# A nanobody against a tetratricopeptide repeat protein

The starting design is a 126-residue nanobody (VHH) that sets its three binding loops against a largely helical surface of a tetratricopeptide repeat protein. The target sequence may represent just one domain of that protein.

Target: MTTTTDPKFPDVEVQLTGEDGNAFFIVARVRKALERAGHREEAKQFFDQALKGTYDELIQTCMEWVTVH

Starting nanobody: QVQLVESGGGLVQAGDSLRLSCAASGRSSSNYVDGWFRQALGKEREFVAVINKSGGLTYYTDSVKGRFTISRDNAKNTVYLQMNSLKPEDTAVYYCARGDAYYVDNVYDPSDYDYWGQGTQVTVSS

Co-folded model of the target and the binder:
């Protein structure tokens, strides 16, 4: 797990802005992208994991699950 | 069913501080967010701040950044809004709100929150 750089769903792509982001907006955007790709159960798992910690941990979780631009 | 009760409002002078409390009771979803909104006379209810269940994520409207701090004490199931350097334009009824975090797509949007307190009046005189 610690040696891979590929996200769980590399075909799901999400654009994050380069500005100070609203963590709640970022999480909702990734959740919707996962749901739209048909990964409804996984979107719930992502969402629960992403909201547990800090902003930096949230960003890391996004990068582990989807392709972030 | 969740019940939210605000307290701590009052009449203060510009530059003063107030601390609002929002005591929550009842059954909540396993993952929720809590927010503070305010409504000045003749205006729409506007977002002030939001906090996640763990307290590790917060966000503020620009006009209160650096002056207001949202926090929580989960042992007391209570959310706080510390308001410093109060200005007359902060005068409003302040409401706390709770929404299912999964369904709060836009933290600024009051319609995304399921539960609301009765409100507490904050009046800041110059």
């Amino acid at each position: 797990m610690t040696t891979t750089t590929d996200p769980k769903f590399p075909d799901v792509e999400v654009q994050l802005t380069g500005e100070d982001g609203n963590a709640f907006f970022i999480v909702a955007r990734v959740r919707k992208a996962l749901e739209r790709a048909g990964h409804r159960e996984e979107a719930k798992q992502f969402f629960d994991q992403a909201l547990k910690g800090t902003y930096d941990e949230l960003i890391q979780t996004c990068m582990e699950w989807v392709t972030v631009h | 069913q969740v019940q939210l009760v605000e307290s701590g409002g009052g009449l203060v002078q510009a530059g003063d501080s107030l601390r609002l409390s929002c005591a929550a009771s009842g059954r909540s979803s396993s993952n929720y967010v809590d927010g503070w909104f305010r409504q000045a006379l003749g205006k729409e209810r506007e977002f002030v701040a939001v906090i996640n269940k763990s307290g590790g994520l917060t966000y503020y409207t620009d006009s209160v950044k650096g002056r207001f701090t949202i926090s929580r004490d989960n042992a007391k199931n209570t959310v706080y809004l510390q308001m410093n350097s109060l200005k007359p334009e902060d005068t409003a009824v302040y409401y706390c709100a709770r929404g299912d975090a999964y369904y709060v797509d836009n933290v600024y949007d009051p319609s995304d929150y399921d539960y609301w307190g009765q409100g507490t009046q904050v009046t800041v005189s110059s």

Residues are numbered sequentially along each chain, not by an antibody scheme. All structures here are predictions, and every change in binding is computed from them rather than measured.

The target's Phe24 lies at the centre of the site, surrounded by the binder's Val33 from CDR1, Val50, Asn52, Leu57 and Tyr59 from CDR2, and Val107 from CDR3. CDR3 also covers a more charged patch, where Ala101 and Tyr102 rest on the target's Phe47 and Asp105 forms salt bridges with its Arg31 and Lys32. Each variant is made from, and compared with, the working design, meaning the best one so far.

## CDR3 and the target's helices

Carrying Y102N, the modelled complex appears about as stable as the starting one. The binder's Tyr102 lies against the target's Arg31, Lys44 and Phe47, with a side-chain hydrogen bond to Glu35 and a backbone hydrogen bond to Arg31. The shorter asparagine only grazes this patch. The contacts do not explain why so much can be given up at no apparent cost. Tyrosine stays.

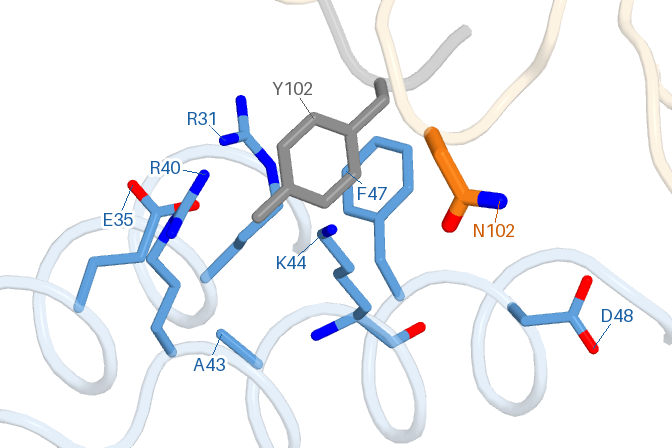
Y102N beside the target's Arg31, Glu35, Lys44 and Phe47, with the old side chain in gray, the new one in orange and target residues in blue. The close-ups each come from a single predicted structure, whose polar contacts are dashed; the description keeps to bonds found in a majority of the models.

## CDR2 from Phe24 to Lys52

Adding I51T to the binder should leave predicted binding much the same. Isoleucine and the more polar threonine both make only glancing contact with the target's Phe24, so this CDR2 side chain probably contributes little to recognition. The change is not kept.

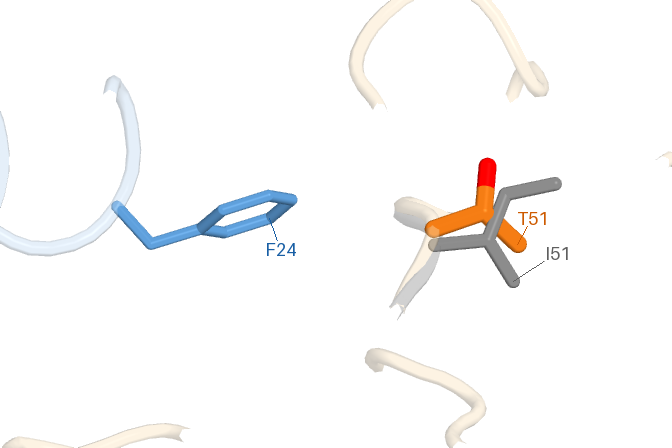
I51T near the target's Phe24.

The computed consequence of T58V is preserved binding. Valine has nearly the shape of threonine, with a methyl in place of the hydroxyl, and remains just as marginal to the target's Phe24. Elsewhere the binder's Val107 picks up contact with the target's Phe25, without evident benefit. Thr58 remains.

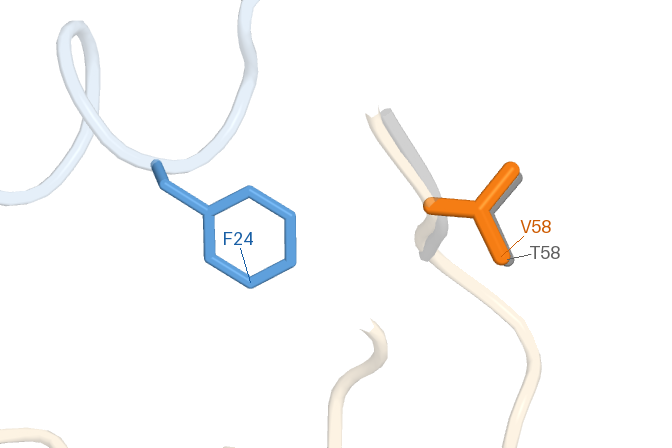
T58V shown with the target's Phe24.

Consider S54A, which is predicted to leave binding essentially unchanged. The binder's Ser54 donates a hydrogen bond to the backbone of the target's Lys52, whereas alanine merely brushes Leu51 and Lys52. The bond from the binder's Asn31 to the target's Asp48 also disappears. Both bonds may be worth little, as is common where water can substitute for a partner. Serine is retained.

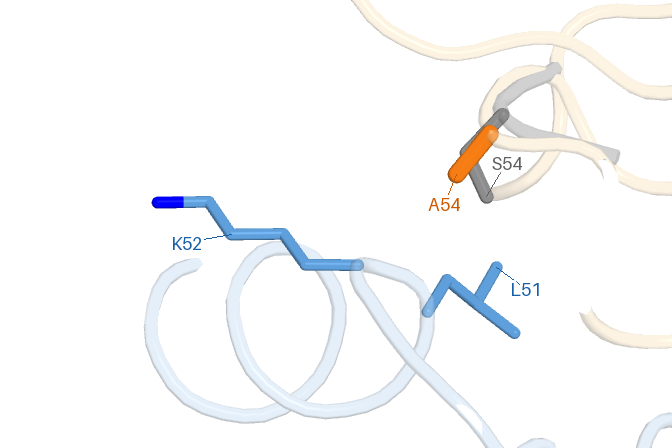
S54A next to the target's Leu51 and Lys52.

## The target loop from Asp20 to Asn22

Compared with the working design, the binder carrying Y108R shows no appreciable change in predicted affinity. Tyr108 of CDR3 scarcely reaches the target's Asn22, while arginine forms a salt bridge with its Asp20 and leans on its Phe25. The cost of desolvating and ordering a long, charged side chain may cancel these gains. The change is set aside.

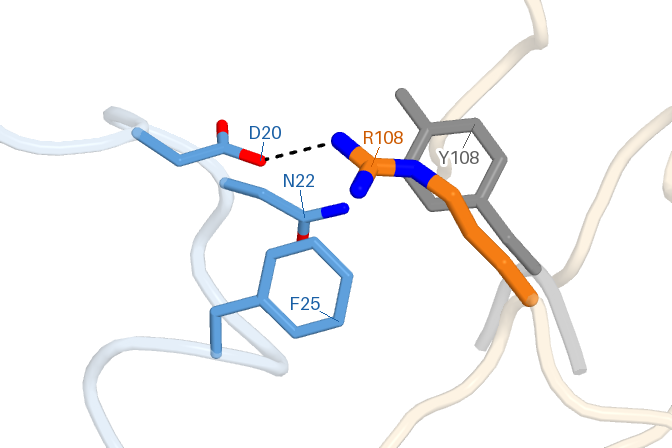
Y108R among the target's Asp20, Asn22 and Phe25.

The expected effect of Y59S is that binding gets neither stronger nor weaker. The CDR2 tyrosine rests on the target's Asn22 and Phe24, and serine keeps contact with Phe24 while hydrogen bonding to Asn22. The binder's Tyr108 also gains a bond to Asn22, and its Asn31 loses the one to the target's Asp48. The exchange seems roughly even, and the starting sequence remains the working design.

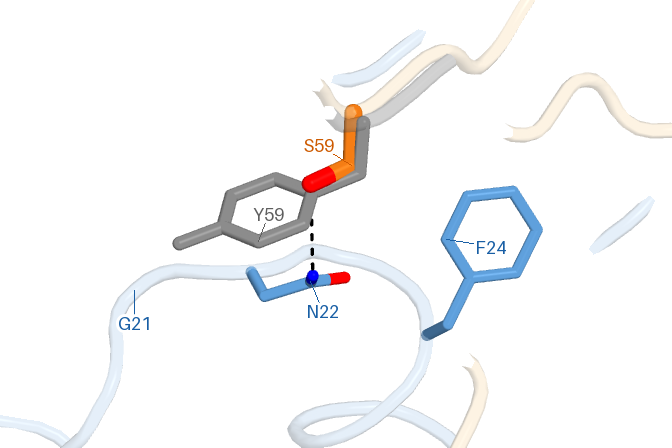
Y59S beside the target's Gly21, Asn22 and Phe24.

## Around the target's Phe24 and Phe25

With N52S, the modelled complex appears more stable than the working design. Asn52 of CDR2 sits against the target's Phe24 and hydrogen bonds to the backbone of its Leu51. Serine keeps the Phe24 contact and gives up the bond, so no new interaction accounts for the gain. One inference is that a smaller side chain fits this spot with less strain. N52S enters the working design.

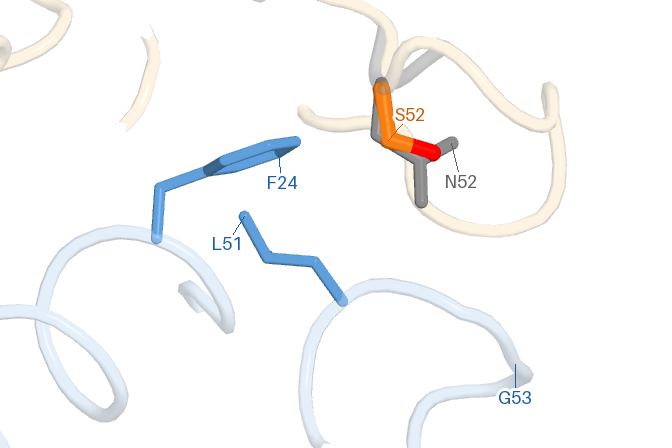
N52S with the target's Phe24, Leu51 and Gly53.

Introducing Y108F should make no real difference to predicted binding. In the new working design the binder's Tyr108 lies against the target's Phe25, and phenylalanine does the same. The hydroxyl therefore seems dispensable, but removing it brings no advantage and tyrosine stays.

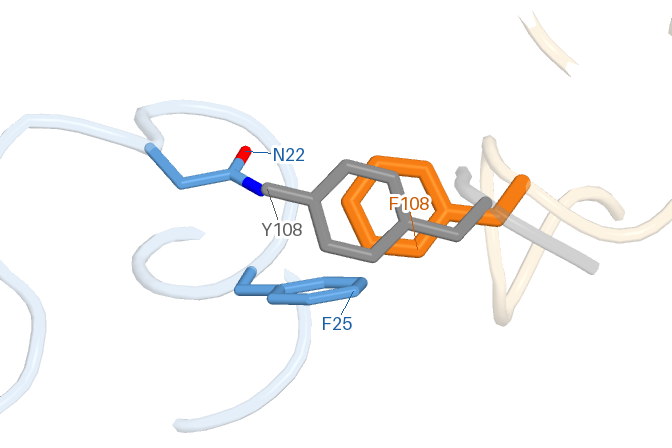
Y108F near the target's Asn22 and Phe25.

The predicted result of T58A is that binding is maintained. Alanine, like threonine and valine, only skims the target's Phe24. The indifference to both size and polarity among these residues suggests that binder position 58 is peripheral. Threonine is kept.

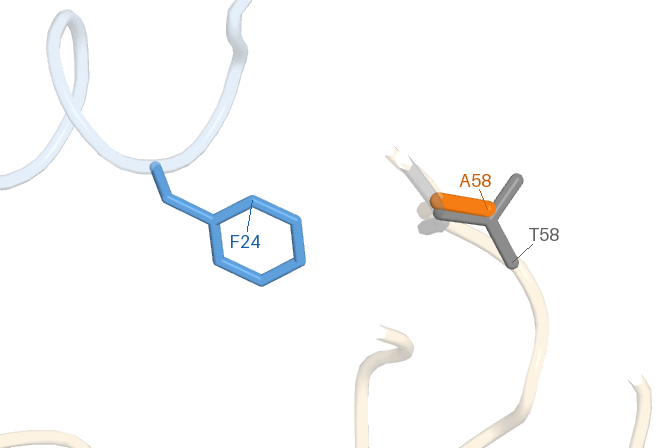
T58A alongside the target's Phe24.

## The target helix bearing Phe47 and Asp48

Take Y102S, which is predicted to hurt binding. The binder's tyrosine spans the target's Arg31, Lys44 and Phe47 and hydrogen bonds to its Glu35, while serine makes only faint contact with Arg31 and Phe47. Lost packing is a tempting explanation, but an incomplete one: asparagine sheds much the same contacts without penalty, although in the design that precedes N52S. Tyr102 stays.

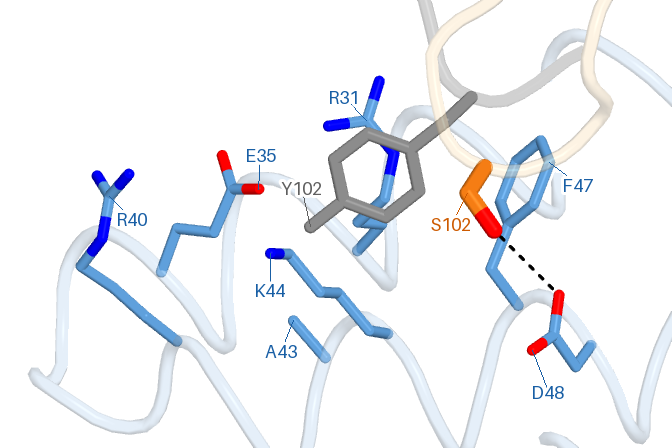
Y102S facing the target's Arg31, Glu35, Lys44 and Phe47.

Relative to the working design, the binder with N31S shows about the same computed affinity. This CDR1 change removes the hydrogen bond to the target's Asp48 and leaves a serine just within reach of its Leu51. The bond also vanishes harmlessly in the S54A and Y59S variants, which supports the view that it adds little. Asn31 is retained.

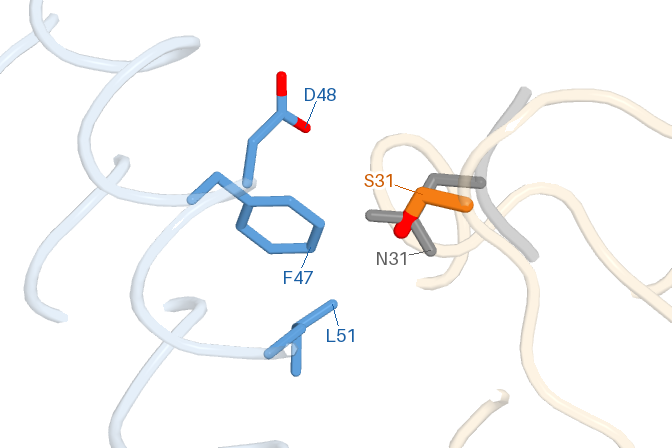
N31S near the target's Phe47, Asp48 and Leu51.

## CDR2 and the target's turn at Gly53

The predicted effect of S52R is that binding gets far weaker. Arginine keeps serine's contact with the target's Phe24, extends to Leu51 and hydrogen bonds to the backbone of Gly53. Its neighbours in the binder lose out, however: Leu57 leaves the target's Leu51, and Ser54 and Asn31 lose their bonds to the target's Lys52 and Asp48. The bulky side chain probably displaces the surrounding interface. Ser52 remains.

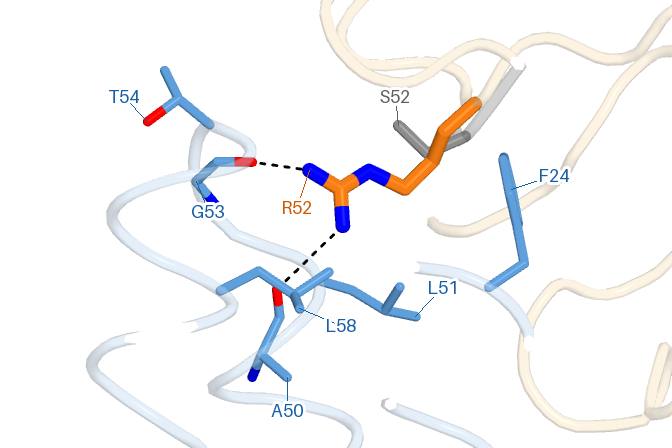
S52R among the target's Phe24, Leu51, Gly53 and Thr54.

Carrying G56K, the complex is predicted to be more stable than the working design. Gly56 of the binder has no side chain and hardly meets the target's Gly53 and Thr54, whereas lysine lies against both. No salt bridge appears, so the gain plausibly comes from lysine's long hydrocarbon stem covering this loop. G56K joins N52S in the working design.

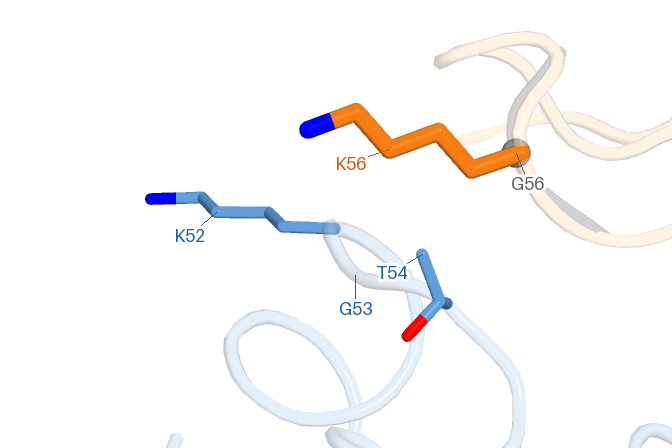
G56K beside the target's Lys52, Gly53 and Thr54.

Adding L57F is expected to make binding much weaker. The binder's Leu57 nestles among the target's Ala23, Phe24, Leu51, Thr54, Tyr55 and Leu58. Phenylalanine reaches Gly53 but loses Tyr55 and Leu58. The binder's Lys56 also trades its packing on the target's Thr54 for a hydrogen bond to the Lys52 backbone.

Farther off, the binder's Asn31 and Asp105 lose their respective hydrogen bond to Asp48 and salt bridge to Lys32, though its Tyr102 gains packing on Glu35. A rigid, flat ring apparently suits this hollow poorly and shifts the wider interface. Leucine is kept.

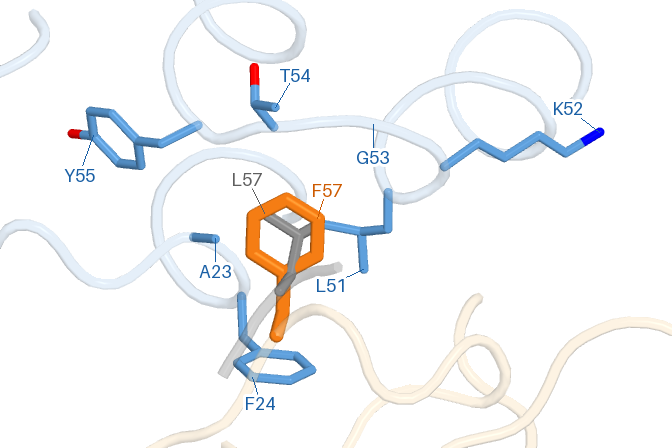
L57F with the target's Ala23, Phe24, Leu51, Gly53, Thr54 and Tyr55.

## The target surface spanning Phe47, Leu51 and Phe24

Turning to Y102H, the prediction is that it hurts binding. Histidine preserves the binder's ring contacts with the target's Lys44 and Phe47 and finds a hydrogen bond to Asp48. It loses tyrosine's bond to Glu35, along with the packing and backbone bond at Arg31. The new bond may be a poor exchange, although the tolerance of asparagine cautions against blaming any one lost contact. The change is dropped.

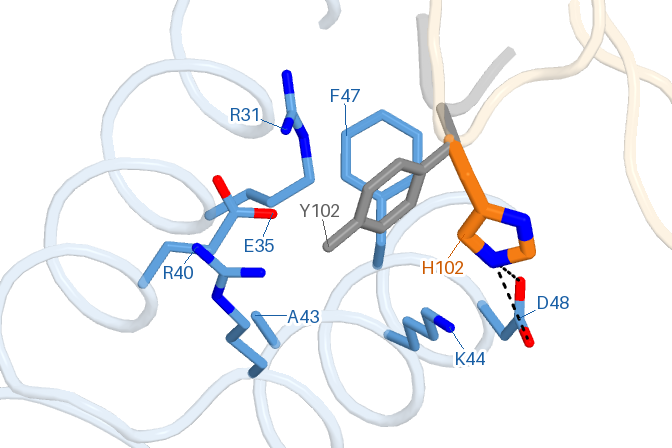
Y102H among the target's Arg31, Glu35, Lys44, Phe47 and Asp48.

The modelled consequence of S52M is weakened binding. Methionine touches the target's Phe24, as serine does, and adds Leu51, so the contacts alone do not explain the loss. Yet asparagine, arginine and methionine all reach Leu51, and all fare worse than serine despite their different chemistry. Size is the likeliest common factor, and the binder keeps Ser52.

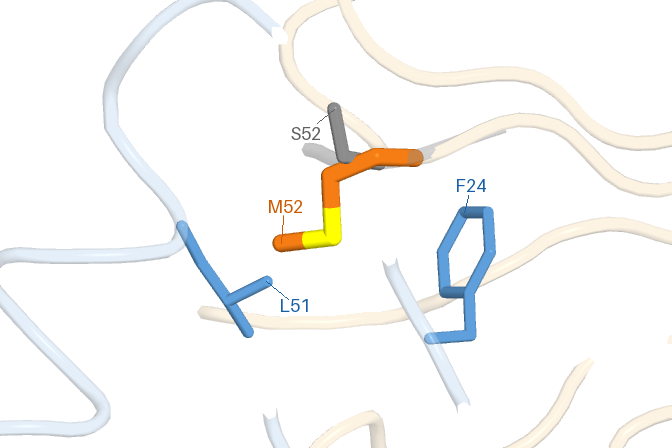
S52M next to the target's Phe24 and Leu51.

Against the working design, the binder carrying Y102V shows a loss of predicted affinity. Valine retains the backbone hydrogen bond to the target's Arg31 and the contact with Phe47, but no longer lies along Arg31 and Lys44 or bonds to Glu35. A short, nonpolar branch may be a poor match for these charged surroundings, though that would not account for serine or histidine. Tyrosine remains.

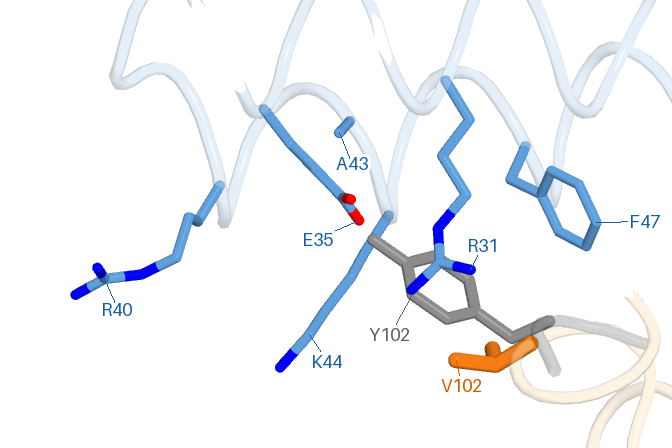
Y102V near the target's Arg31, Glu35, Lys44 and Phe47.

The expected effect of A101L is that binding gets weaker. The methyl group of Ala101 in CDR3 meets the target's Phe47. Leucine reaches Phe24 and Leu51 as well, and the binder's Asn31 also comes against Leu51. Although these hydrophobic partners suit leucine chemically, there may be too little room to take it without strain. Alanine stays.

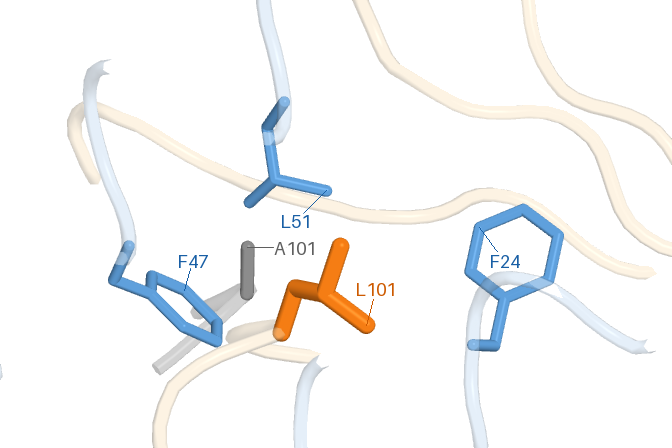
A101L with the target's Phe24, Phe47 and Leu51.

With L57V, the modelled complex appears less stable than the working design. Valine is one carbon shorter and keeps only the target's Phe24, withdrawing from Ala23, Leu51, Thr54, Tyr55 and Leu58. Together with the phenylalanine variant, this suggests that hydrophobicity is not enough at binder position 57, where length and shape also count. Leucine is retained.

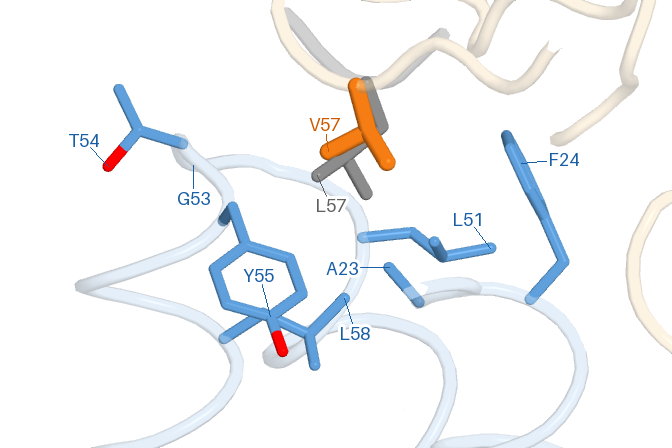
L57V amid the target's Ala23, Phe24, Leu51, Thr54, Tyr55 and Leu58.

## The interface as a whole

The best design carries N52S and G56K, both in CDR2. It is predicted to bind far better than the starting nanobody, with moderate confidence in the modelled interface.

Final nanobody: QVQLVESGGGLVQAGDSLRLSCAASGRSSSNYVDGWFRQALGKEREFVAVISKSGKLTYYTDSVKGRFTISRDNAKNTVYLQMNSLKPEDTAVYYCARGDAYYVDNVYDPSDYDYWGQGTQVTVSS

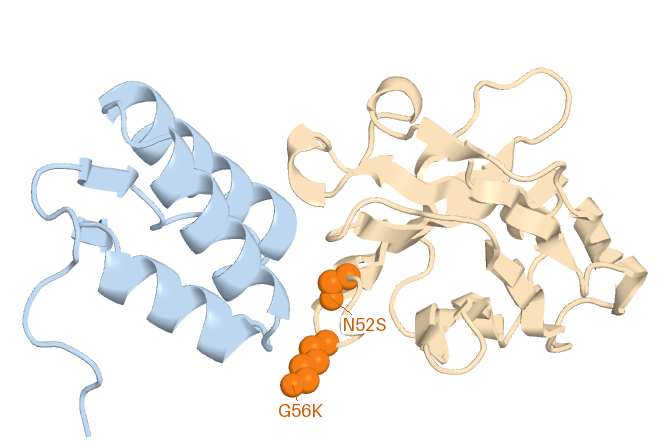
The whole final complex, with the target in pale blue, the binder in pale orange and the side chains changed by N52S and G56K as orange spheres.

The predictions favor a binder that closely surrounds the target's Phe24 and covers the neighbouring stretch from Leu51 to Leu58. In CDR2, that means a small serine at 52, a lysine at 56 to lie along the target's Gly53 and Thr54, and a leucine at 57 to fill the largely hydrophobic hollow. In CDR3, they favor a small alanine at 101 against the target's Phe47 and a tyrosine at 102 reaching its Arg31, Glu35 and Lys44. Asparagine is the only tolerated replacement seen at 102, and it is tested only in the starting design. The binder's Val33, Val50 and Val107 against Phe24, and its salt-bridging Asp105, also form part of the interface, but their importance is untested.

Binder positions 31, 51, 54, 58, 59 and 108 accept the changes tried with little predicted effect. The changes to avoid are added bulk at 52 or 101, phenylalanine or valine at 57, and serine, histidine or valine at 102. On this surface, the predictions favor side chains of fitting size and shape over ones that simply add a hydrogen bond or salt bridge.